# Fitting an antibody Fv to Excinuclease ABC

An asparagine just short of the C-terminus is the landmark of this site: in the starting model, it hydrogen-bonds to both the heavy chain (HC) and the light chain (LC) of an antibody Fv. The target is Excinuclease ABC from Candidatus Pelagibacterales, or possibly one domain of it. All structures here are computer models, and all binding effects are predicted from them rather than measured.

Target: MHFVYLLISSGTKPNTYVGYTNDLFKRVTAHNSGKGAKYTRGRHWILAYYEIFKSKNLALKREHALKKNYKLRKSIKDNYLINL

Starting Fv: VH: EVQLQESGPSLVKPSQTLSLTCSVTGDFLRIFHWSWIRKFPGNKLEYMGYISYGGRTKYHPSLKSRISITRDTSKNQYYLQLNSVTTEDTATYYCASYGGEVWGAGTTVTVSS VL: DIVLTQSPATLSVTPGDSVSLSCRASQSVGQMLHWYQQKSHESPRLLIKYAMMPASGIPSRFSGSGSGTDFTLSINSVETEDFGMYFCQQAYSRPITFGGGTKLEIK

A model of the two together, with the target as the first chain:
Amino acid sequence: MHFVYLLISSGTKPNTYVGYTNDLFKRVTAHNSGKGAKYTRGRHWILAYYEIFKSKNLALKREHALKKNYKLRKSIKDNYLINL
Amino acid sequence: EVQLQESGPSLVKPSQTLSLTCSVTGDFLRIFHWSWIRKFPGNKLEYMGYISYGGRTKYHPSLKSRISITRDTSKNQYYLQLNSVTTEDTATYYCASYGGEVWGAGTTVTVSS
Amino acid sequence: DIVLTQSPATLSVTPGDSVSLSCRASQSVGQMLHWYQQKSHESPRLLIKYAMMPASGIPSRFSGSGSGTDFTLSINSVETEDFGMYFCQQAYSRPITFGGGTKLEIK
């Protein structure tokens, strides 16, 4: 299984992070223990969005598209925060 | 892959509690948000509520006084309890991921004397 | 509560036709509008999320458009496996609500 995901940082000004993984639980845990990516270090991250793909190639295409679409990422973030 | 399966009674008497279980494959219960949705006769869907991976719940306001969604991460299961049922609670009940990507097969529950 | 009104209630078509299904929200939901398909004796299947984004594995003949209050699901060249119910869903505000559905049936 292949995952494209969006994390939201906790705090007063939440940031987003988009990533790809084949093990979503392990990857989210890594981000929250400082072993994920440089951008995600020093913050607590909440999984706000994910997609499941059978193909790695399709997942990577979707990850790239989501990284390029600020308006969509903001909509996902705002939707998650409203529905907490 | 993520799979969901509902289980529980198909017949419940009025005034009783409806209890359903959703079994979730693997460790996914701990990292996703999980919902209960029902479909009434006549094809009307209602989003009953959900439980976050952190254990926090949100319920449809019309159900808030009688609904409970709980989970047991060690069993990879989450649960629906609906108290004080009436014939109007007759529906097909689905467990699903919060975003609607994965659904159980559904279980039809009839509330009747 | 945000009410979603789907039209038409029933749409009868011949395979190969192209169709549009409408969903109107009682107040703006931005892009927080999702589309589901449900065939007889099956569970709902997510088709389109955030108004325009196809879900994983959805055929290219399905597309979504709109924002705010007016949304459209389009099916280009309907196939026999496409007949069934179609529901819109908003996730903008609680309670999360569904439309009443459109039945797509063979003419």

Binder residues carry HC or LC and are numbered sequentially along each chain, not by an antibody scheme. Unprefixed residues, like that asparagine, N83, belong to the target.

## The target's strands and C-terminal end

With HC Y50F, LC Y50G, LC S56W and LC A91G, binding is expected to decrease relative to the start. Originally, HC Y50 hydrogen-bonds to the N83 backbone, LC Y50 rests against Y49, L72 and I76, and the LC A91 backbone bonds to N79 and N83. Losing a hydroxyl and an aromatic ring could both hurt, but this design cannot be placed reliably on the target, so its new contacts are unknown.

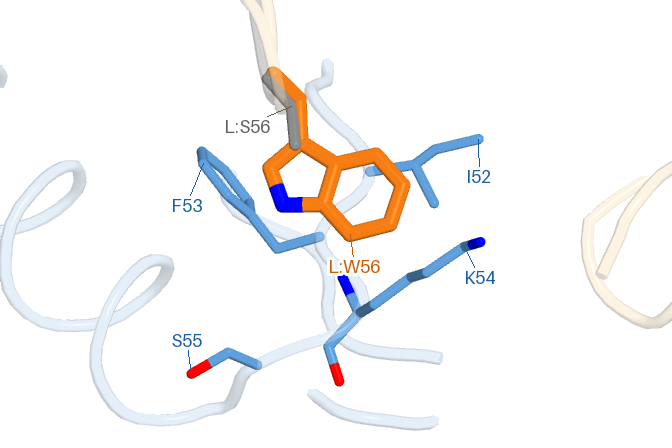
LC S56W, laid onto the earlier pose, with the old side chain gray, the new one orange, and target I52, F53, K54 and S55 blue. In every panel, a dashed line is a polar contact in that particular model; the text counts only contacts that most of the models share.

Once LC S56R and LC R94H are made, the predicted interaction is severely undermined. LC S56 starts out bonded to the I52 backbone beside F53, while LC R94 bonds to the backbones of N83 and L84. Histidine may lack arginine's reach, though there is no trustworthy pose to check.

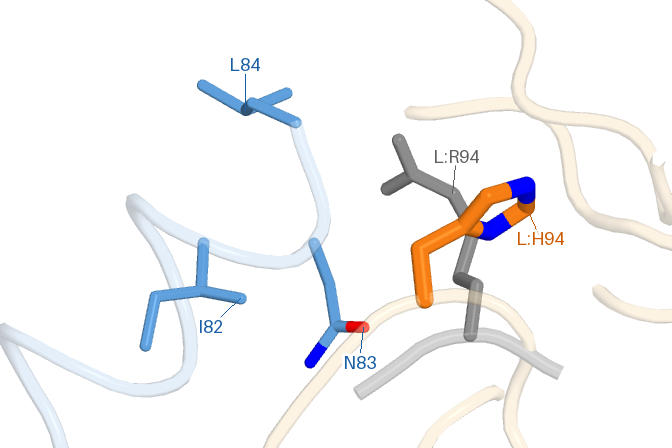
LC R94H beside target I82, N83 and L84.

Pairing HC F32S with LC S56I gives a predicted regression from the start. HC F32, in CDR-H1, sits among target F3, L24 and Y50, a greasy patch that probably suits serine poorly. Isoleucine also removes the LC S56 hydroxyl, and the uncertain pose leaves either explanation open.

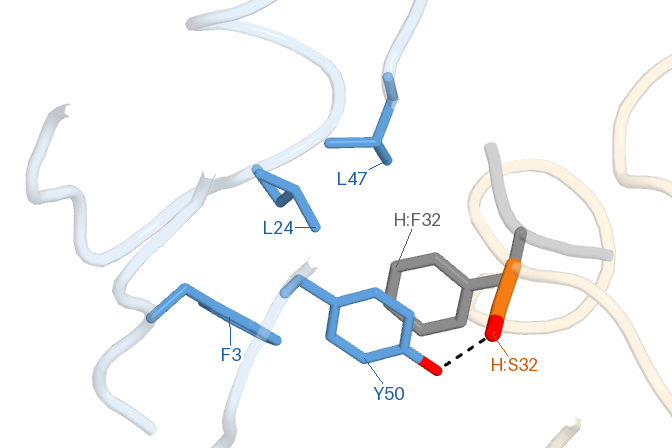
HC F32S with target F3, L24, L47 and Y50.

The HC I31T and HC S97R design shows much poorer predicted binding. Threonine adds polarity where HC I31 meets hydrophobic L24 and F25, and arginine adds bulk and charge where HC S97 only grazes target Y50. Either might explain why no convincing complex emerges.

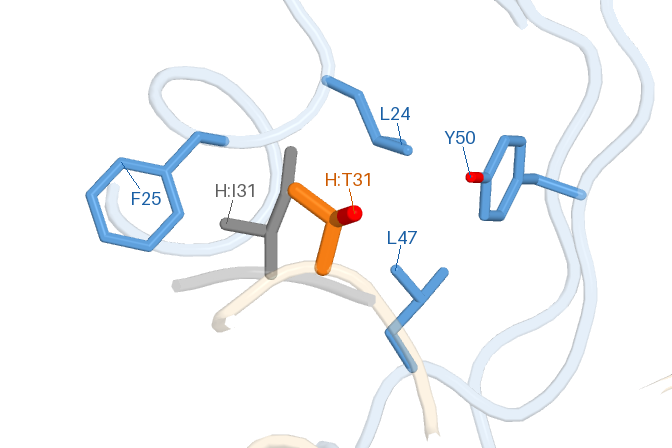
HC I31T with target L24, F25, L47 and Y50.

The outcome of LC M32N, LC S56W, LC A91Q and LC I96N is a predicted loss of binding. The methionine lying against S75 and N79 is gone, and glutamine may crowd the spot where CDR-L3 meets N79 and N83. The new geometry is too uncertain to confirm this.

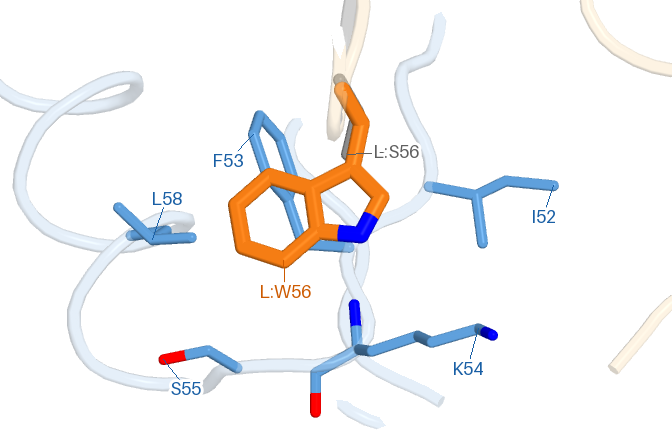
LC S56W, overlaid on the earlier pose, near target I52, F53, K54, S55 and L58.

With HC F32L and LC I96T, binding is expected to fall sharply. Leucine keeps the CDR-H1 position hydrophobic, and LC I96 only brushes N83. The old contacts do not explain so large a drop, and the new ones cannot be assigned.

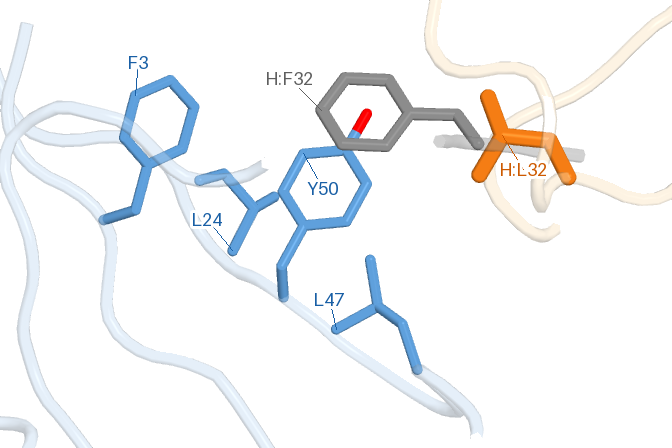
HC F32L among target F3, L24, L47 and Y50.

Once HC Y98R and LC R94H are made, the modelled interaction is weakened. HC Y98, in CDR-H3, lightly touches N79 and N83 beforehand, and the new pose is unresolved. Suspicion again falls on losing the LC R94 hydrogen bonds, but that mutation is not tested alone. The start remains the best design so far.

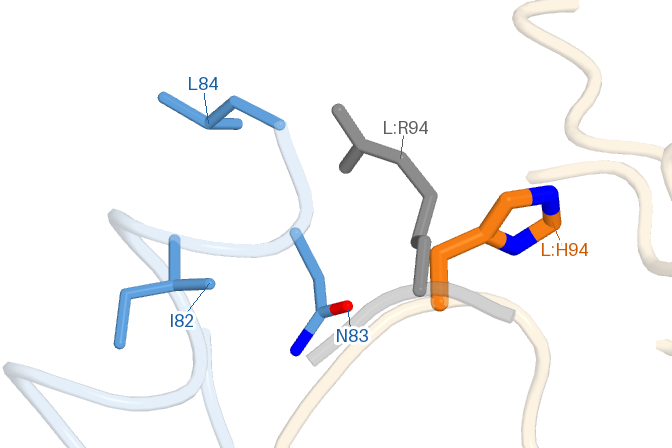
LC R94H at target I82, N83 and L84.

## The light chain along the helices

Combining LC M53L with LC A91T gives a large predicted improvement on the start. Leucine keeps methionine's contacts with R62 and L72. LC T91 retains the backbone bond to N83 and hydrogen-bonds to N79, whose amide plausibly suits a small hydroxyl side chain. Nearby, LC M32 gains contact with D78 and I82, and LC K49 bonds to Y49, although some contacts go, including the LC R94 bond to N83. Both mutations carry forward and share the credit.

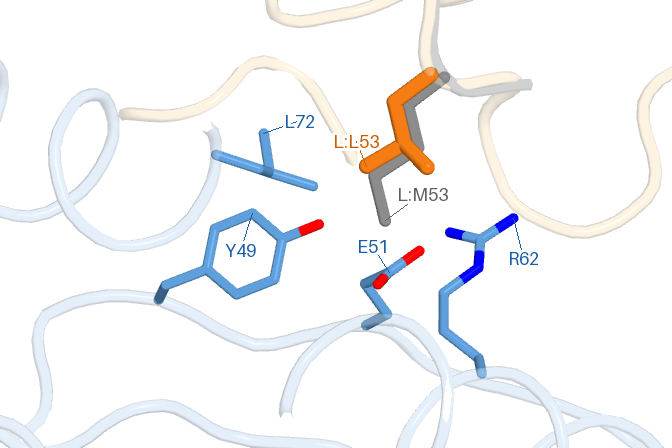
LC M53L with target Y49, E51, R62 and L72.

The design adding HC R56V, LC K49I, LC S56T and LC Y92N shows far poorer predicted binding than the best design so far. Framework residue LC K49 has a salt bridge to E51 and a hydrogen bond to Y49, which isoleucine's side chain cannot reproduce. HC R56 and LC Y92 hardly reach the target, so the lysine is a reasonable suspect, but no dependable pose supports that inference.

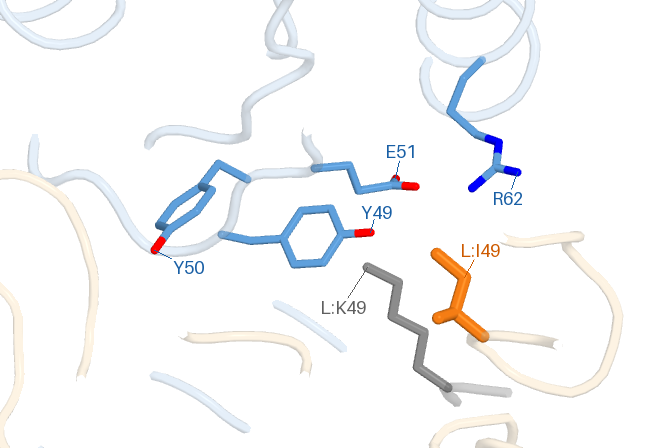
LC K49I facing target Y49, Y50, E51 and R62.

The outcome of LC Q31N alone is a predicted gain in binding. This CDR-L1 position trades packing against K71 for a hydrogen bond to S75, suggesting that the shorter amide is better placed for the serine. The mutation is kept.

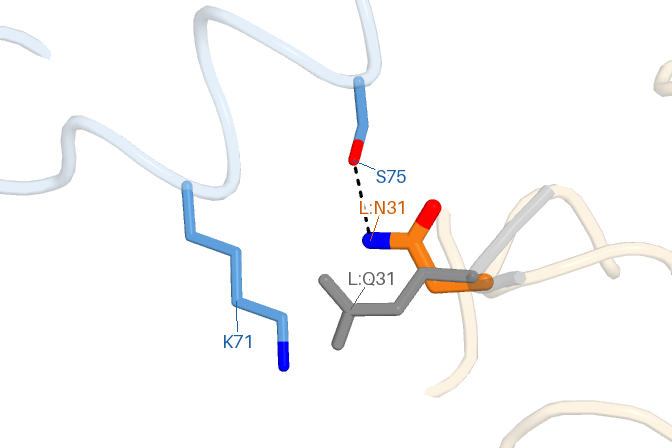
LC Q31N with target K71 and S75.

With HC F32V, HC Y98W, LC M32Y and LC Y92G, binding is expected to increase over the best design so far. LC Y32 lies along S75, N79 and I82, where methionine covered D78, N79 and I82, and LC G92 stays marginal. HC W98 packs against N83 in place of tyrosine's hydrogen bond.

HC V32 keeps target Y50 but releases L24 and L47, while HC F28 picks up L24 and HC H33 gains a bond to Y80. Broad rings may cover the C-terminal helix better, though no single mutation can be credited. All four carry forward.

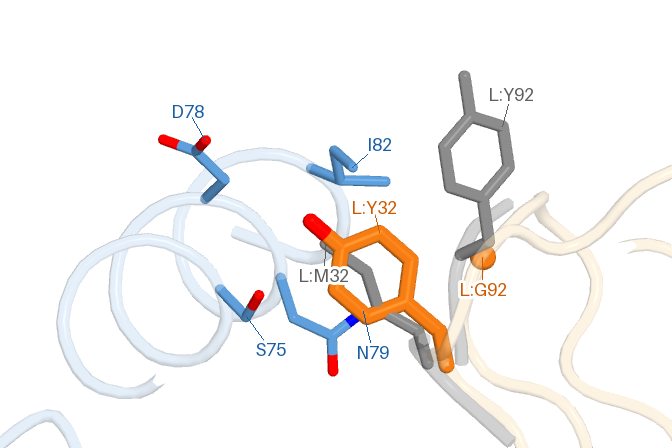
LC M32Y and LC Y92G along target S75, D78, N79 and I82.

## CDR-H1, CDR-H2 and the CDR-L2 edge

Once HC D27S, HC R30N, HC Y50F and LC S56V are made, predicted binding stays about level. HC S27 lets go of F25, while HC N30 still touches it. HC F50 and LC V56 lose the bonds to the N83 and I52 backbones, respectively. New packing may compensate: LC V56 meets E51 as well as F53, HC V2 meets I52, and HC K58 meets L84. The set is not kept.

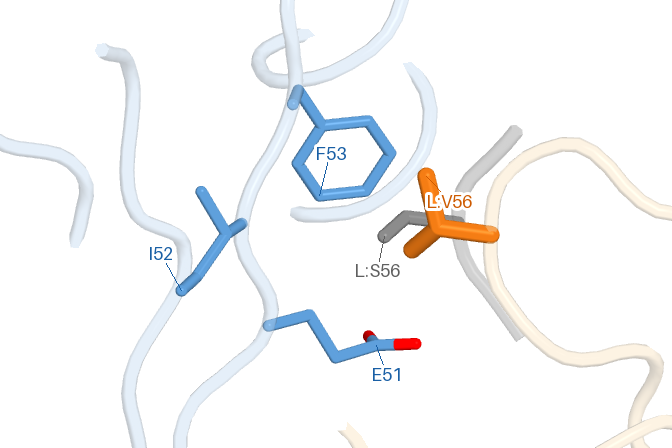
LC S56V beside target E51, I52 and F53.

HC H33N with LC M52S amounts to no real predicted change from the best design so far. Asparagine gives up histidine's hydrogen bond and packing with Y80, and LC position 52 has no stable contact either way. The Y80 bond therefore looks dispensable. Neither mutation is retained.

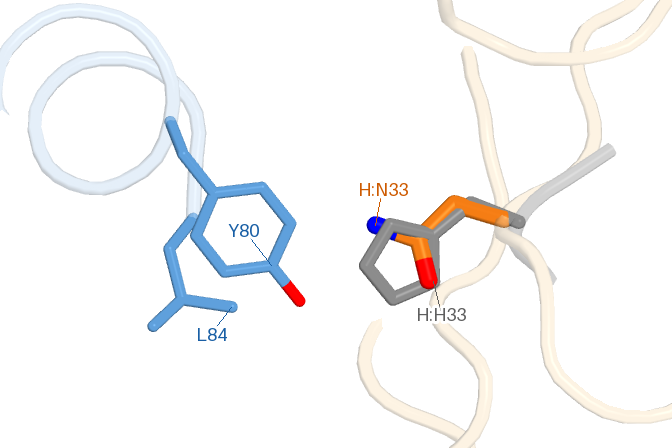
HC H33N near target Y80 and L84.

The HC F28W, HC Y50W, LC T91Y and LC G92L design shows much poorer predicted binding. HC W28 adds M1 and I52 to its contacts, but HC W50 swaps the N83 backbone bond for packing against L84, and LC Y91 no longer hydrogen-bonds to N79. LC L92 only skims I82. Contacts from HC D27 to F25 and HC Y53 to I46 also vanish, so the added bulk may disturb the wider fit. The design is dropped.

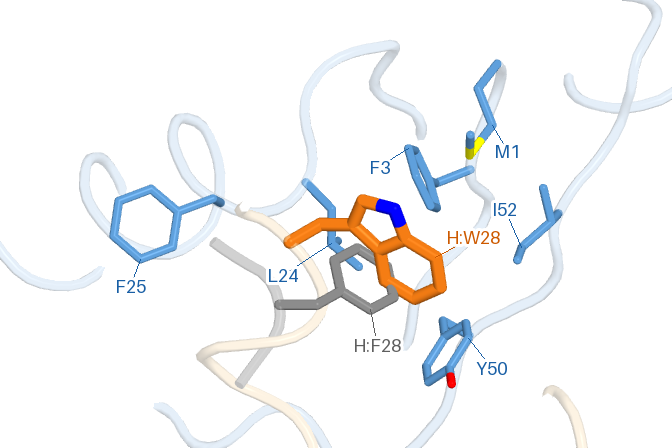
HC F28W among target M1, F3, L24, F25, Y50 and I52.

The outcome of HC S52T and LC P54L is a predicted gain in binding, and both are kept. HC T52 just reaches L84, where serine had no steady contact, and neighbouring HC Y53 now packs there too. LC L54 preserves proline's backbone bond to R62. Meanwhile, LC K49 loses its E51 salt bridge and Y49 contacts, so these appear not to be essential. The contacts do not clearly explain the gain.

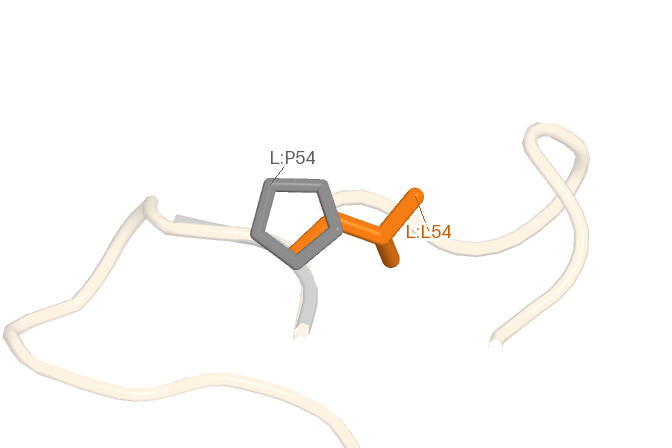
LC P54L, with no target residue close enough to be drawn.

## The interface as a whole

That last design is the best overall, with predicted binding far better than the start and a confidently modelled interface. It carries HC F32V, HC S52T, HC Y98W, LC Q31N, LC M32Y, LC M53L, LC P54L, LC A91T and LC Y92G.

Final Fv: VH: EVQLQESGPSLVKPSQTLSLTCSVTGDFLRIVHWSWIRKFPGNKLEYMGYITYGGRTKYHPSLKSRISITRDTSKNQYYLQLNSVTTEDTATYYCASWGGEVWGAGTTVTVSS VL: DIVLTQSPATLSVTPGDSVSLSCRASQSVGNYLHWYQQKSHESPRLLIKYAMLLASGIPSRFSGSGSGTDFTLSINSVETEDFGMYFCQQTGSRPITFGGGTKLEIK

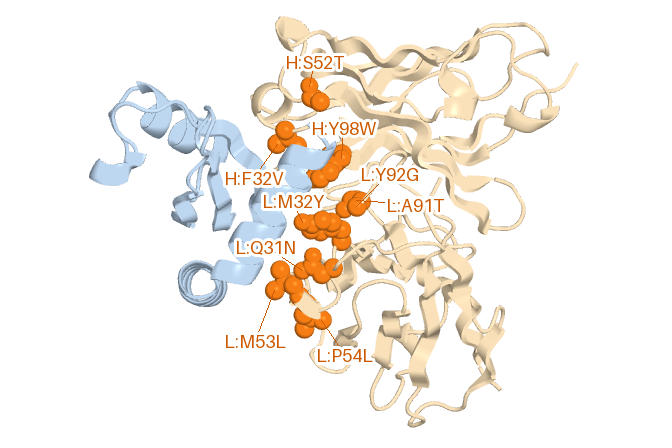
The final complex, with the target pale blue, the binder pale orange, and side chains that differ from the start as orange spheres.

Along the C-terminal helix, the predictions favor compact hydrogen-bonding side chains flanked by aromatics: LC N31 at S75, LC T91 at N79, LC Y32 over S75, N79 and I82, and HC W98 against N83. Only LC N31 is supported by a single-mutation comparison.

Elsewhere they favor hydrophobic cover. HC F28, HC I31 and HC V32 share the patch around target L24, F25 and Y50, while LC Y50 and LC L53 flank L72.

The changes to avoid, all judged in combination, are polar residues at HC 31 or HC 32, arginine at HC 97 or HC 98, large side chains at LC 91, LC K49I and LC R94H. Nor is hydrophobic character enough, since valine at HC 32 appears in a predicted gain and leucine in a large predicted loss.